Researcher: The target is the BON domain of DR_0888, an uncharacterized protein from Deinococcus radiodurans, and the starting design is an antibody Fv.

Target: DTSRIAKAVLSAIRGNGELANNPIDVLQSGNSVILRGAVDSDHELRLAEQLARGVQGVSGVDISGLRVAQ

Starting design: VH: QVQLQQSGPRLVRPSQTLSLTCAISGDSITNDDYYWSWIRQSPSRGLEWLGRTYYDDDWDDDYAVSVKSRITVNPDTSRNQFTLQLNSVTPEDTALYYCARSDRNQFGFGFPFDYWGQGTLVTVSS VL: QSALTQPASVSGSPGQSITISCTGTSSDRKIMEFISWYQQHPDKAPKVLLYEVSKRPSGVSSRFSGSKSGNTASLTISGLQAEDQADYHCSSVLNSRNIVFGGGTKLTVL

Backbone model:
């Protein structure tokens, strides 16, 4: 299995103006991705998930490693 | 035991390219659990991360914005080493340069640099 | 340029506890989620003490502890010893591409 899907997800996150300056990393697990890091709000958390699910080849998104910074 | 051994010239003239090498023993540069970074230290700016290379099905890199236009970090898998090239140096690039390894996968997000080279003091001077 | 600010120096006596602060920009608390701390003795490379604010790698004394509140992370050294005299650096991740360090703090043990 490759990291191609995780790289595409990270690229999508880095290209989004609301998320680009957040410390977010992406790991690949099969055809699923795992997001880790921090965002500023529940809106940003959901946006990161939606962007990841929109990438070709992604079958699942685990956001349990993302936290909303307090 | 992982060791990072640095080599390269200690005096570089302004406008030239600063080149340093970090040889890895006890691990492989293609180990995809790790980033391979260059970091420098000066009295005026403290520690400053410059960039990294890493293997993730292919070679990838990230560079600090402050040097992105001038820096290249190159892996050399046949020699199990990586190099720093910093173009168009000025006296402000005078610093103690370190190579360092950090975890991509095991320690979670936050990138502690666990192994460092011995450091190379590079002076940029006419 | 400093996304992280540290006091230039702190001092303490053997046996005391001391705290070193690391403060980021007030608008971005995400930087405090991933603070690491390094100890650096003269002529040596830095050594990691803590990561992710308070996690301690194997082999690091429990005298070193970390916390955060608001836009400030803190390293606390309890039971101060002569060998703790060193420079201390905080570090964090601004985004997936950038790692930053504080300016460093010189600890003197008197």
């Amino acid at each position: 299995d490759t990291s191609r899907i995780a790289k595409a997800v990270l690229s999508a996150i880095r290209g989004n103006g609301e998320l680009a300056n957040n410390p977010i990393d992406v790991l690949q697990s099969g055809n699923s991705v795992i997001l880790r890091g921090a965002v500023d709000s529940d809106h940003e958390l959901r946006l990161a998930e939606q962007l990841a699910r929109g990438v070709q080849g992604v079958s699942g998104v685990d956001i349990s490693g993302l936290r909303v910074a307090q | 035991q992982v060791q990072l051994q640095q080599s390269g010239p200690r005096l570089v003239r302004p406008s030239q390219t600063l080149s340093l090498t970090c040889a890895i023993s006890g691990d492989s540069i293609t180990n995809d659990d790790y980033y391979w970074s260059w970091i420098r230290q000066s009295p005026s700016r403290g520690l400053e991360w410059l960039g990294r290379t890493y293997y993730d099905d292919d070679w990838d890199d990230d560079y600090a914005v402050s040097v992105k236009s001038r820096i290249t970090v190159n892996p050399d898998t046949s020699r199990n080493q990586f190099t720093l090239q910093l173009n168009s140096v000025t006296p402000e690039d005078t610093a103690l340069y370190y190579c360092a390894r950090s975890d991509r996968n095991q320690f979670g997000f936050g990138f502690p640099f666990d192994y460092w080279g011995q450091g190379t003091l590079v002076t940029v001077s006419s | 340029q400093s996304a992280l600010t540290q006091p230039a120096s702190v001092s303490g006596s053997p046996g005391q506890s001391i705290t070193i602060s690391c403060t980021g920009t007030s608008s971005d608390r995400k930087i405090m989620e991933f603070i690491s701390w390094y100890q650096q003795h003269p002529d040596k490379a830095p050594k990691v003490l803590l990561y992710e604010v308070s996690k301690r790698p194997s082999g690091v004394s429990s005298r070193f502890s970390g916390s955060k509140s608001g836009n400030t992370a803190s390293l606390t050294i309890s039971g101060l010893q002569a060998e703790d005299q060193a420079d201390y650096h905080c570090s964090s991740v601004l985004n997936s591409r950038n790692i930053v360090f504080g300016g460093g703090t010189k600890l003197t043990v008197l």

How does the antibody sit?

Modeller: Every structure and outcome here is a computational prediction, untested by experiment. HC and LC mark the antibody's heavy and light chains, each numbered sequentially, and unmarked residues are the target's.

CDR-H2 lies against the target's N-terminal helix, where HC Asp60 forms a salt bridge with Lys7 and the framework's HC Asp62 forms one with Arg14. In CDR-H3, HC Phe109 covers the strands around Ile24 and Gly37. From CDR-L1, LC Lys30 pairs with Asp40 and LC Glu33 with Arg67. This design is the template until a better variant replaces it.

Researcher: What does HC F109L do? The phenylalanine rests on Pro23, Ile24, Asp25 and Gly37.

Modeller: Predicted affinity decreases, so the template stays. Leucine keeps the first three contacts but loses Gly37, and the backbone hydrogen bond to Arg36 passes from HC Arg104 to HC Gln106. The loop may settle less favorably in this setting.

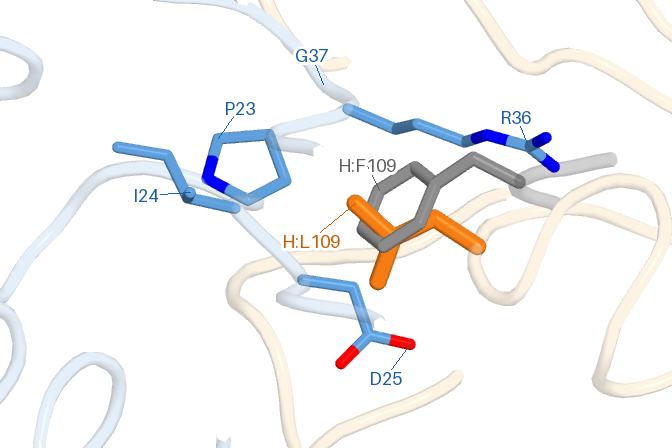
HC F109L, with the old side chain gray, the new one orange, and target residues Pro23, Ile24, Asp25, Arg36 and Gly37 blue. Only one of the repeated predictions is pictured each time, with dashes for its possible hydrogen bonds; the text counts only contacts that most of the models share.

Researcher: And HC Y35R + HC D56Y? HC Tyr35 grazes Asp25, while HC Asp56 hydrogen-bonds to Ser3 and Lys7.

Modeller: Predicted affinity increases, and this variant becomes the template. HC Tyr56 lies along Ser3, Ala6 and Lys7 and hydrogen-bonds to the backbone of Val26, linking helix and strand. HC Arg35 has no lasting target contact. The tyrosine's reach may help, but this pair alone cannot assign the credit.

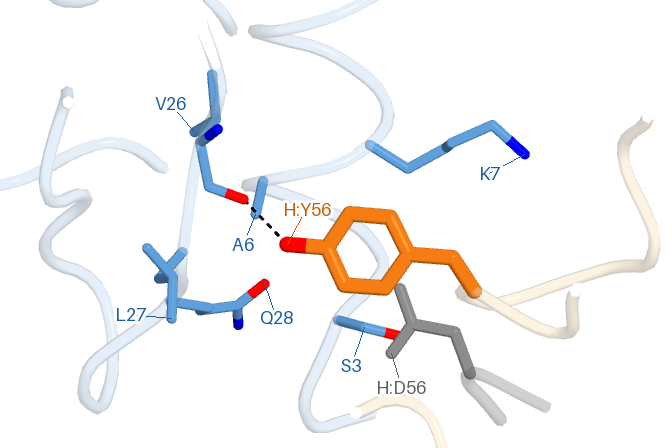
HC D56Y beside target Ser3, Ala6, Lys7 and Val26.

Researcher: What about HC F109L + LC F34L? The HC ring covers Pro23 through Asp25, and both rings touch Gly37.

Modeller: Predicted affinity is probably lower, and neither mutation is kept. HC Leu109 loses Asp25, while LC Leu34 adds Pro23 and Ala38. CDR-H2 also gives up some packing on the helix, which might outweigh the gains.

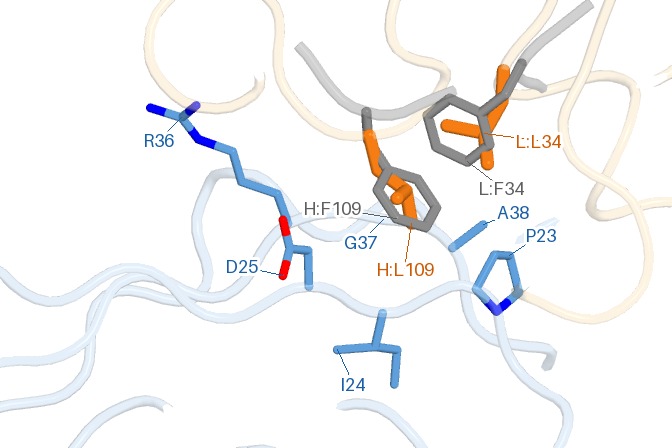
HC F109L + LC F34L near target Pro23, Asp25, Gly37 and Ala38.

Researcher: Suppose the pair is HC F109L + LC I31R. The phenylalanine covers that same patch, and the isoleucine has no consistent target partner.

Modeller: Predicted affinity is about the same, so the template stands. HC Leu109 loses Gly37, and LC Arg31 finds no partner either. The contacts don't explain why leucine is tolerated here.

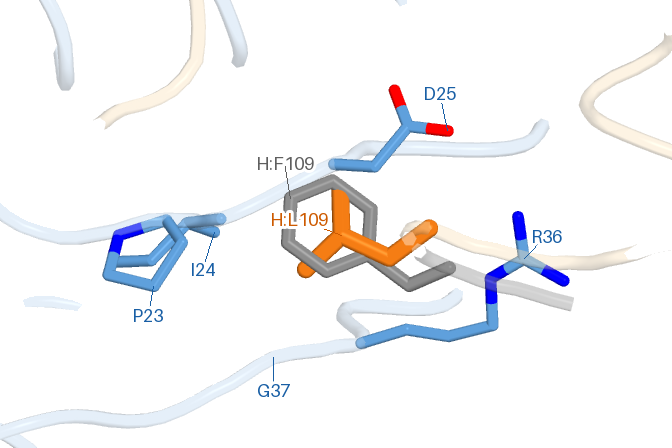
HC F109L with target Pro23 through Asp25, Arg36 and Gly37.

Researcher: How does HC G108Y + LC E33V fare? The glycine brushes Arg36, and the glutamate touches Ala38 and forms a salt bridge with Arg67.

Modeller: Predicted affinity probably decreases, and the pair is dropped. HC Tyr108 meets Asp25, and LC Val33 sits against Ala38, Arg67 and Ala69. Valine cannot replace the charge pairing, a plausible cost, though neither mutation is seen alone.

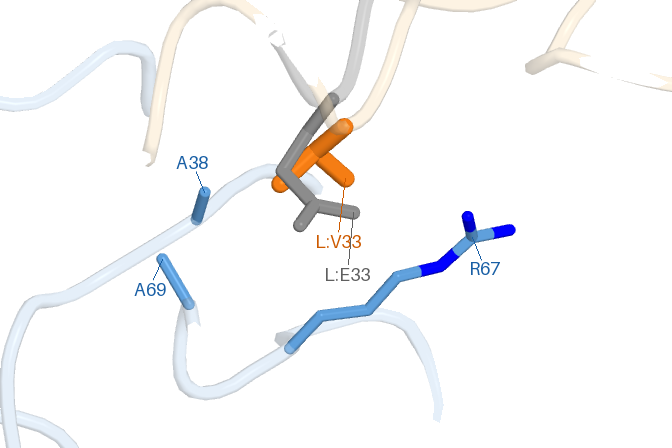
LC E33V beside target Ala38, Arg67 and Ala69.

Researcher: What happens with the reversion HC Y56D? The tyrosine spans Ser3, Ala6, Lys7 and Val26.

Modeller: Predicted affinity hardly moves, and the template keeps tyrosine. Aspartate hydrogen-bonds to Ser3 and Lys7, while HC Asp57 gains bonds to the backbone of Asp1 and Thr2, perhaps compensating. This variant differs from the start only by HC Y35R, which suggests that the arginine contributes to the earlier gain, although its contacts don't show how.

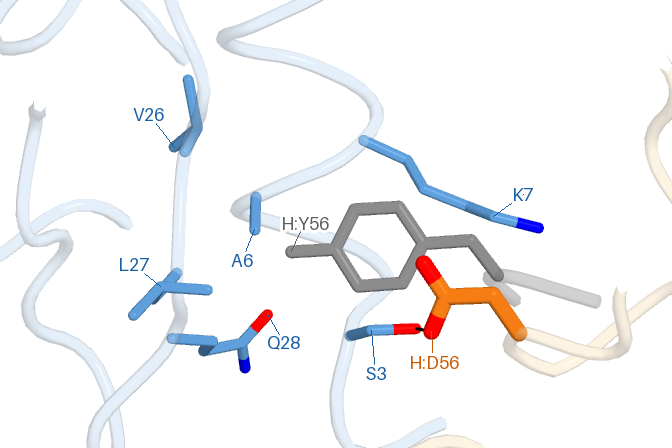
HC Y56D with target Ser3, Ala6, Lys7 and Val26.

Researcher: In CDR-L3, LC Asn95 leans on Asn21. What does LC N95L change?

Modeller: Predicted affinity stays level, so asparagine remains. Leucine only skims Asn21, suggesting that this polar loop residue offers little to a hydrophobic neighbor.

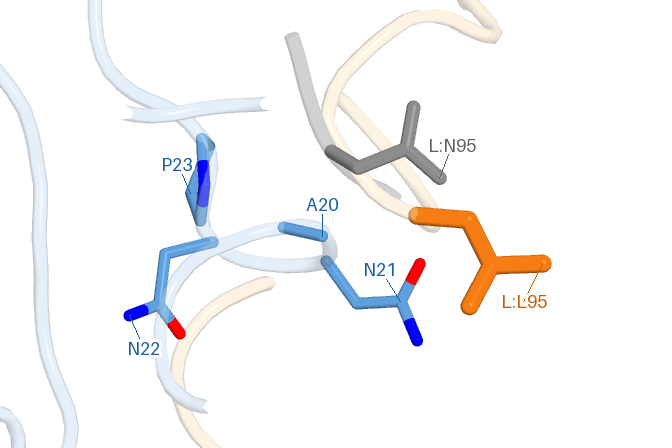
LC N95L near target Ala20, Asn21, Asn22 and Pro23.

Researcher: And LC F34L by itself, where the ring touches Gly37?

Modeller: There is no clear change in predicted affinity, and the template holds. Leucine reaches Pro23 as well as Gly37, and new CDR-H3 contacts may offset two salt bridges lost at the helix. The probable decrease with HC F109L + LC F34L therefore seems to involve the HC mutation.

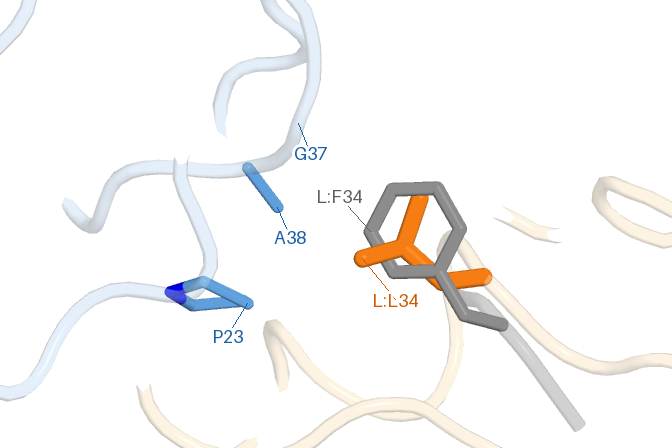
LC F34L beside target Pro23, Gly37 and Ala38.

Researcher: What about LC L94W? That leucine makes only glancing contact with Asn21 and Pro23.

Modeller: Predicted affinity is lower, so leucine stays. Tryptophan engages those residues no better, while LC Arg29 loses Gln70 and LC Glu52 loses a salt bridge with Arg67. The bulky ring may displace neighboring loops.

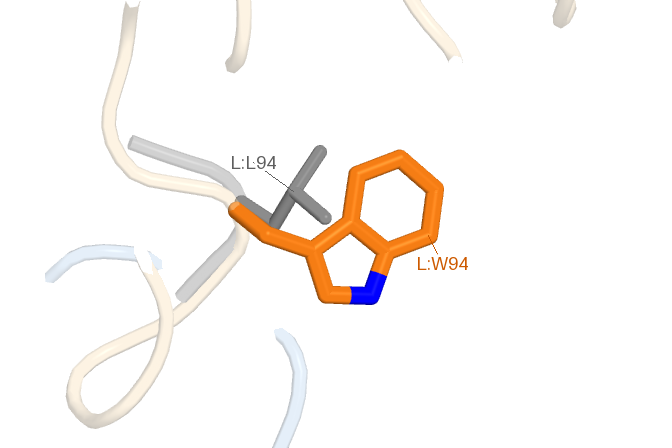
LC L94W, with no target residue near enough to be shown.

Researcher: HC Asp57 lies against Ser3, Arg4 and Lys7, close to the like charge of Asp1. How does HC D57Q do?

Modeller: Predicted affinity decreases, and aspartate is retained. Glutamine keeps the backbone hydrogen bond to Ser3 but packs only against Arg4, and HC Asp60 loses its salt bridges with Lys7 and Arg14. A negative charge probably suits this basic helix despite Asp1.

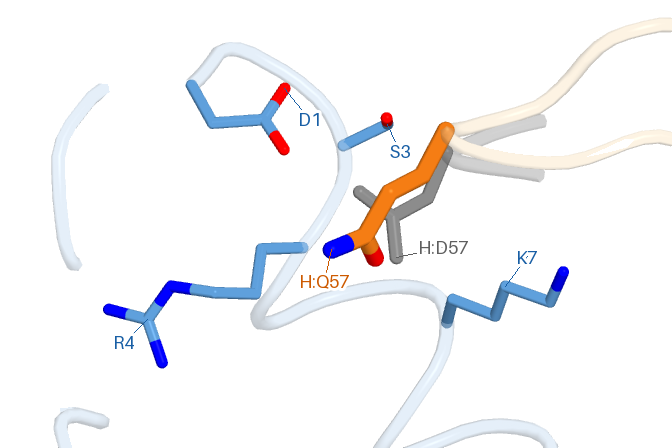
HC D57Q among target Asp1, Ser3, Arg4 and Lys7.

Researcher: In CDR-H1, HC Asp32 just reaches Ser3. What comes of HC D32L?

Modeller: Predicted affinity is higher, and the mutation joins the template. Leucine settles against Thr2 and Ser3 with no other contacts changing. It likely adds packing at the start of the helix without the cost of burying a charge.

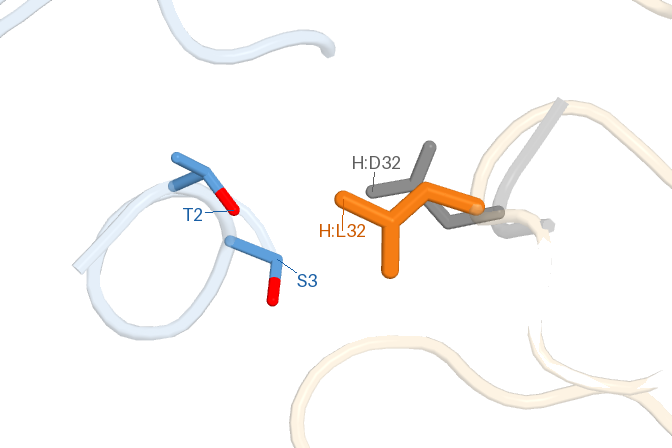
HC D32L beside target Thr2 and Ser3.

Researcher: And LC S96T? The serine hydrogen-bonds to Arg14 and, backbone to backbone, to Asn22.

Modeller: Predicted affinity is essentially unchanged, so serine stays. Threonine preserves those bonds and adds packing against Leu10, Arg14 and Ile24. The shared hydrogen bonds may matter more than the extra methyl group.

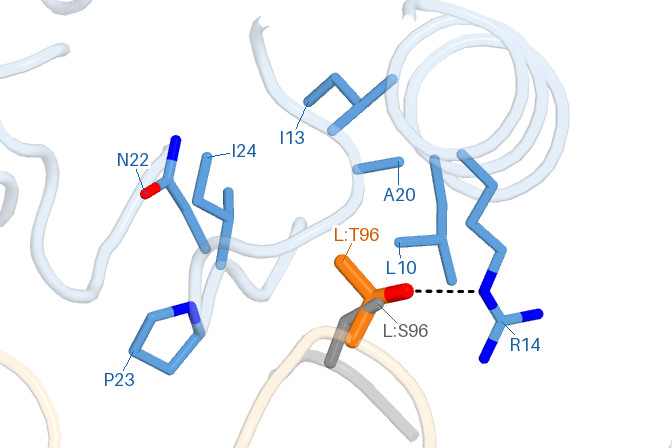
LC S96T with target Leu10, Arg14, Asn22 and Ile24.

Researcher: What does HC Y56D do with HC Leu32 present? The tyrosine still touches Ser3, Ala6, Lys7 and Val26.

Modeller: This time predicted affinity decreases, and tyrosine remains. Aspartate gives up Ala6 and Val26, and HC Leu32 loses Ser3, though new salt bridges form nearby. The leucine and tyrosine may support each other around Ser3, which would explain why the same reversion is neutral without the leucine.

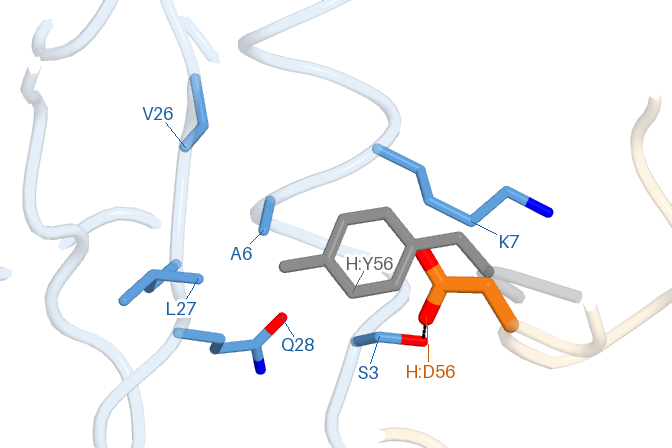
HC Y56D near target Ser3, Ala6, Lys7 and Val26.

Researcher: And HC F109L + LC F34L on this template? The HC ring covers Pro23 through Asp25 and Gly37, and the LC ring now meets Gly37, Ala38 and Arg67.

Modeller: Predicted affinity is much the same, and the pair is not adopted. HC Leu109 shifts to Arg36 and Gly37, and LC Leu34 to Pro23. HC Phe111 takes over Asp25, so neighbors may be making up for the missing rings.

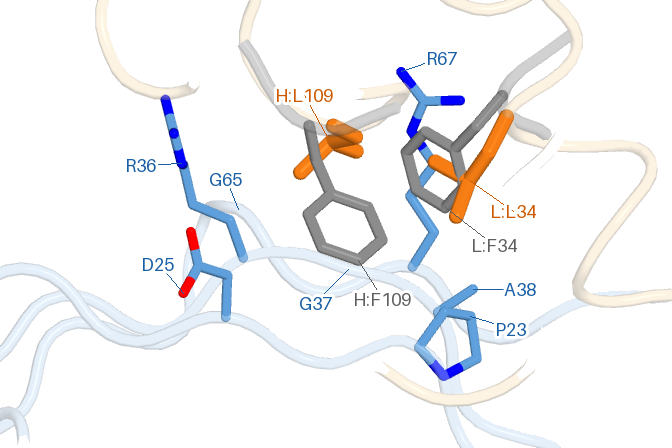
HC F109L + LC F34L with target Pro23, Asp25, Arg36, Gly37 and Arg67.

Researcher: What about HC F109Q, at that same patch of Pro23, Ile24, Asp25 and Gly37?

Modeller: Predicted affinity increases slightly, making this the template. Glutamine keeps Gly37 and hydrogen-bonds to the backbone of Pro23. Neither a phenylalanine nor a leucine side chain can make that bond, which may just outweigh the lost packing.

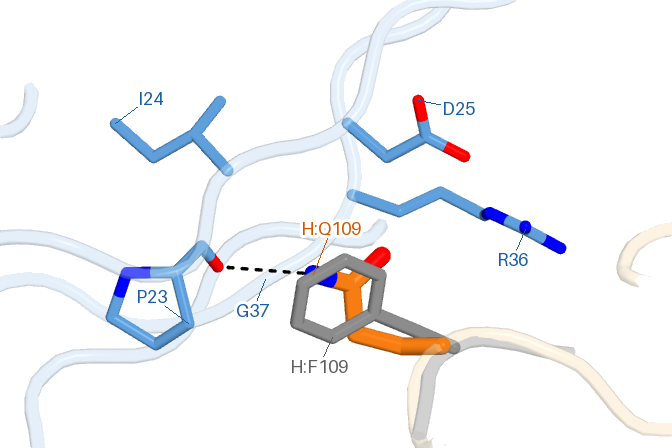
HC F109Q beside target Pro23, Ile24, Asp25 and Gly37.

Researcher: Which design is best overall?

Modeller: The one carrying HC D32L + HC Y35R + HC D56Y + HC F109Q, whose predicted affinity is far higher than the starting design's and whose interface is modelled with confidence.

Final design: VH: QVQLQQSGPRLVRPSQTLSLTCAISGDSITNLDYRWSWIRQSPSRGLEWLGRTYYYDDWDDDYAVSVKSRITVNPDTSRNQFTLQLNSVTPEDTALYYCARSDRNQFGQGFPFDYWGQGTLVTVSS VL: QSALTQPASVSGSPGQSITISCTGTSSDRKIMEFISWYQQHPDKAPKVLLYEVSKRPSGVSSRFSGSKSGNTASLTISGLQAEDQADYHCSSVLNSRNIVFGGGTKLTVL

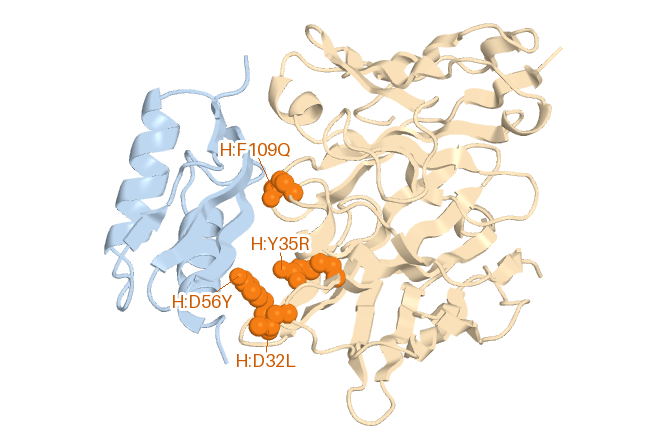
The final complex, with the target pale blue, the antibody pale orange and the mutated side chains as orange spheres.

Researcher: So what does this target want from a binder?

Modeller: At the start of the helix, the predictions favor uncharged packing from HC Leu32 and HC Tyr56 together. Along its basic face they favor aspartates at HC 57, 60 and 62, although only the first is probed by mutation. A small hydroxyl side chain at LC 96 suits Arg14, and HC Arg35 appears to help indirectly.

Over the strands, a hydrogen-bonding glutamine at HC 109 has a slight edge, while leucine there brings no gain. LC 34 accepts phenylalanine or leucine. LC Lys30 and LC Glu33 supply opposite charges for Asp40 and Arg67.

The predictions argue against tryptophan at LC 94, glutamine in place of the acid at HC 57, and aspartate at HC 56 once HC Leu32 is present. They probably also disfavor combining tyrosine at HC 108 with valine at LC 33.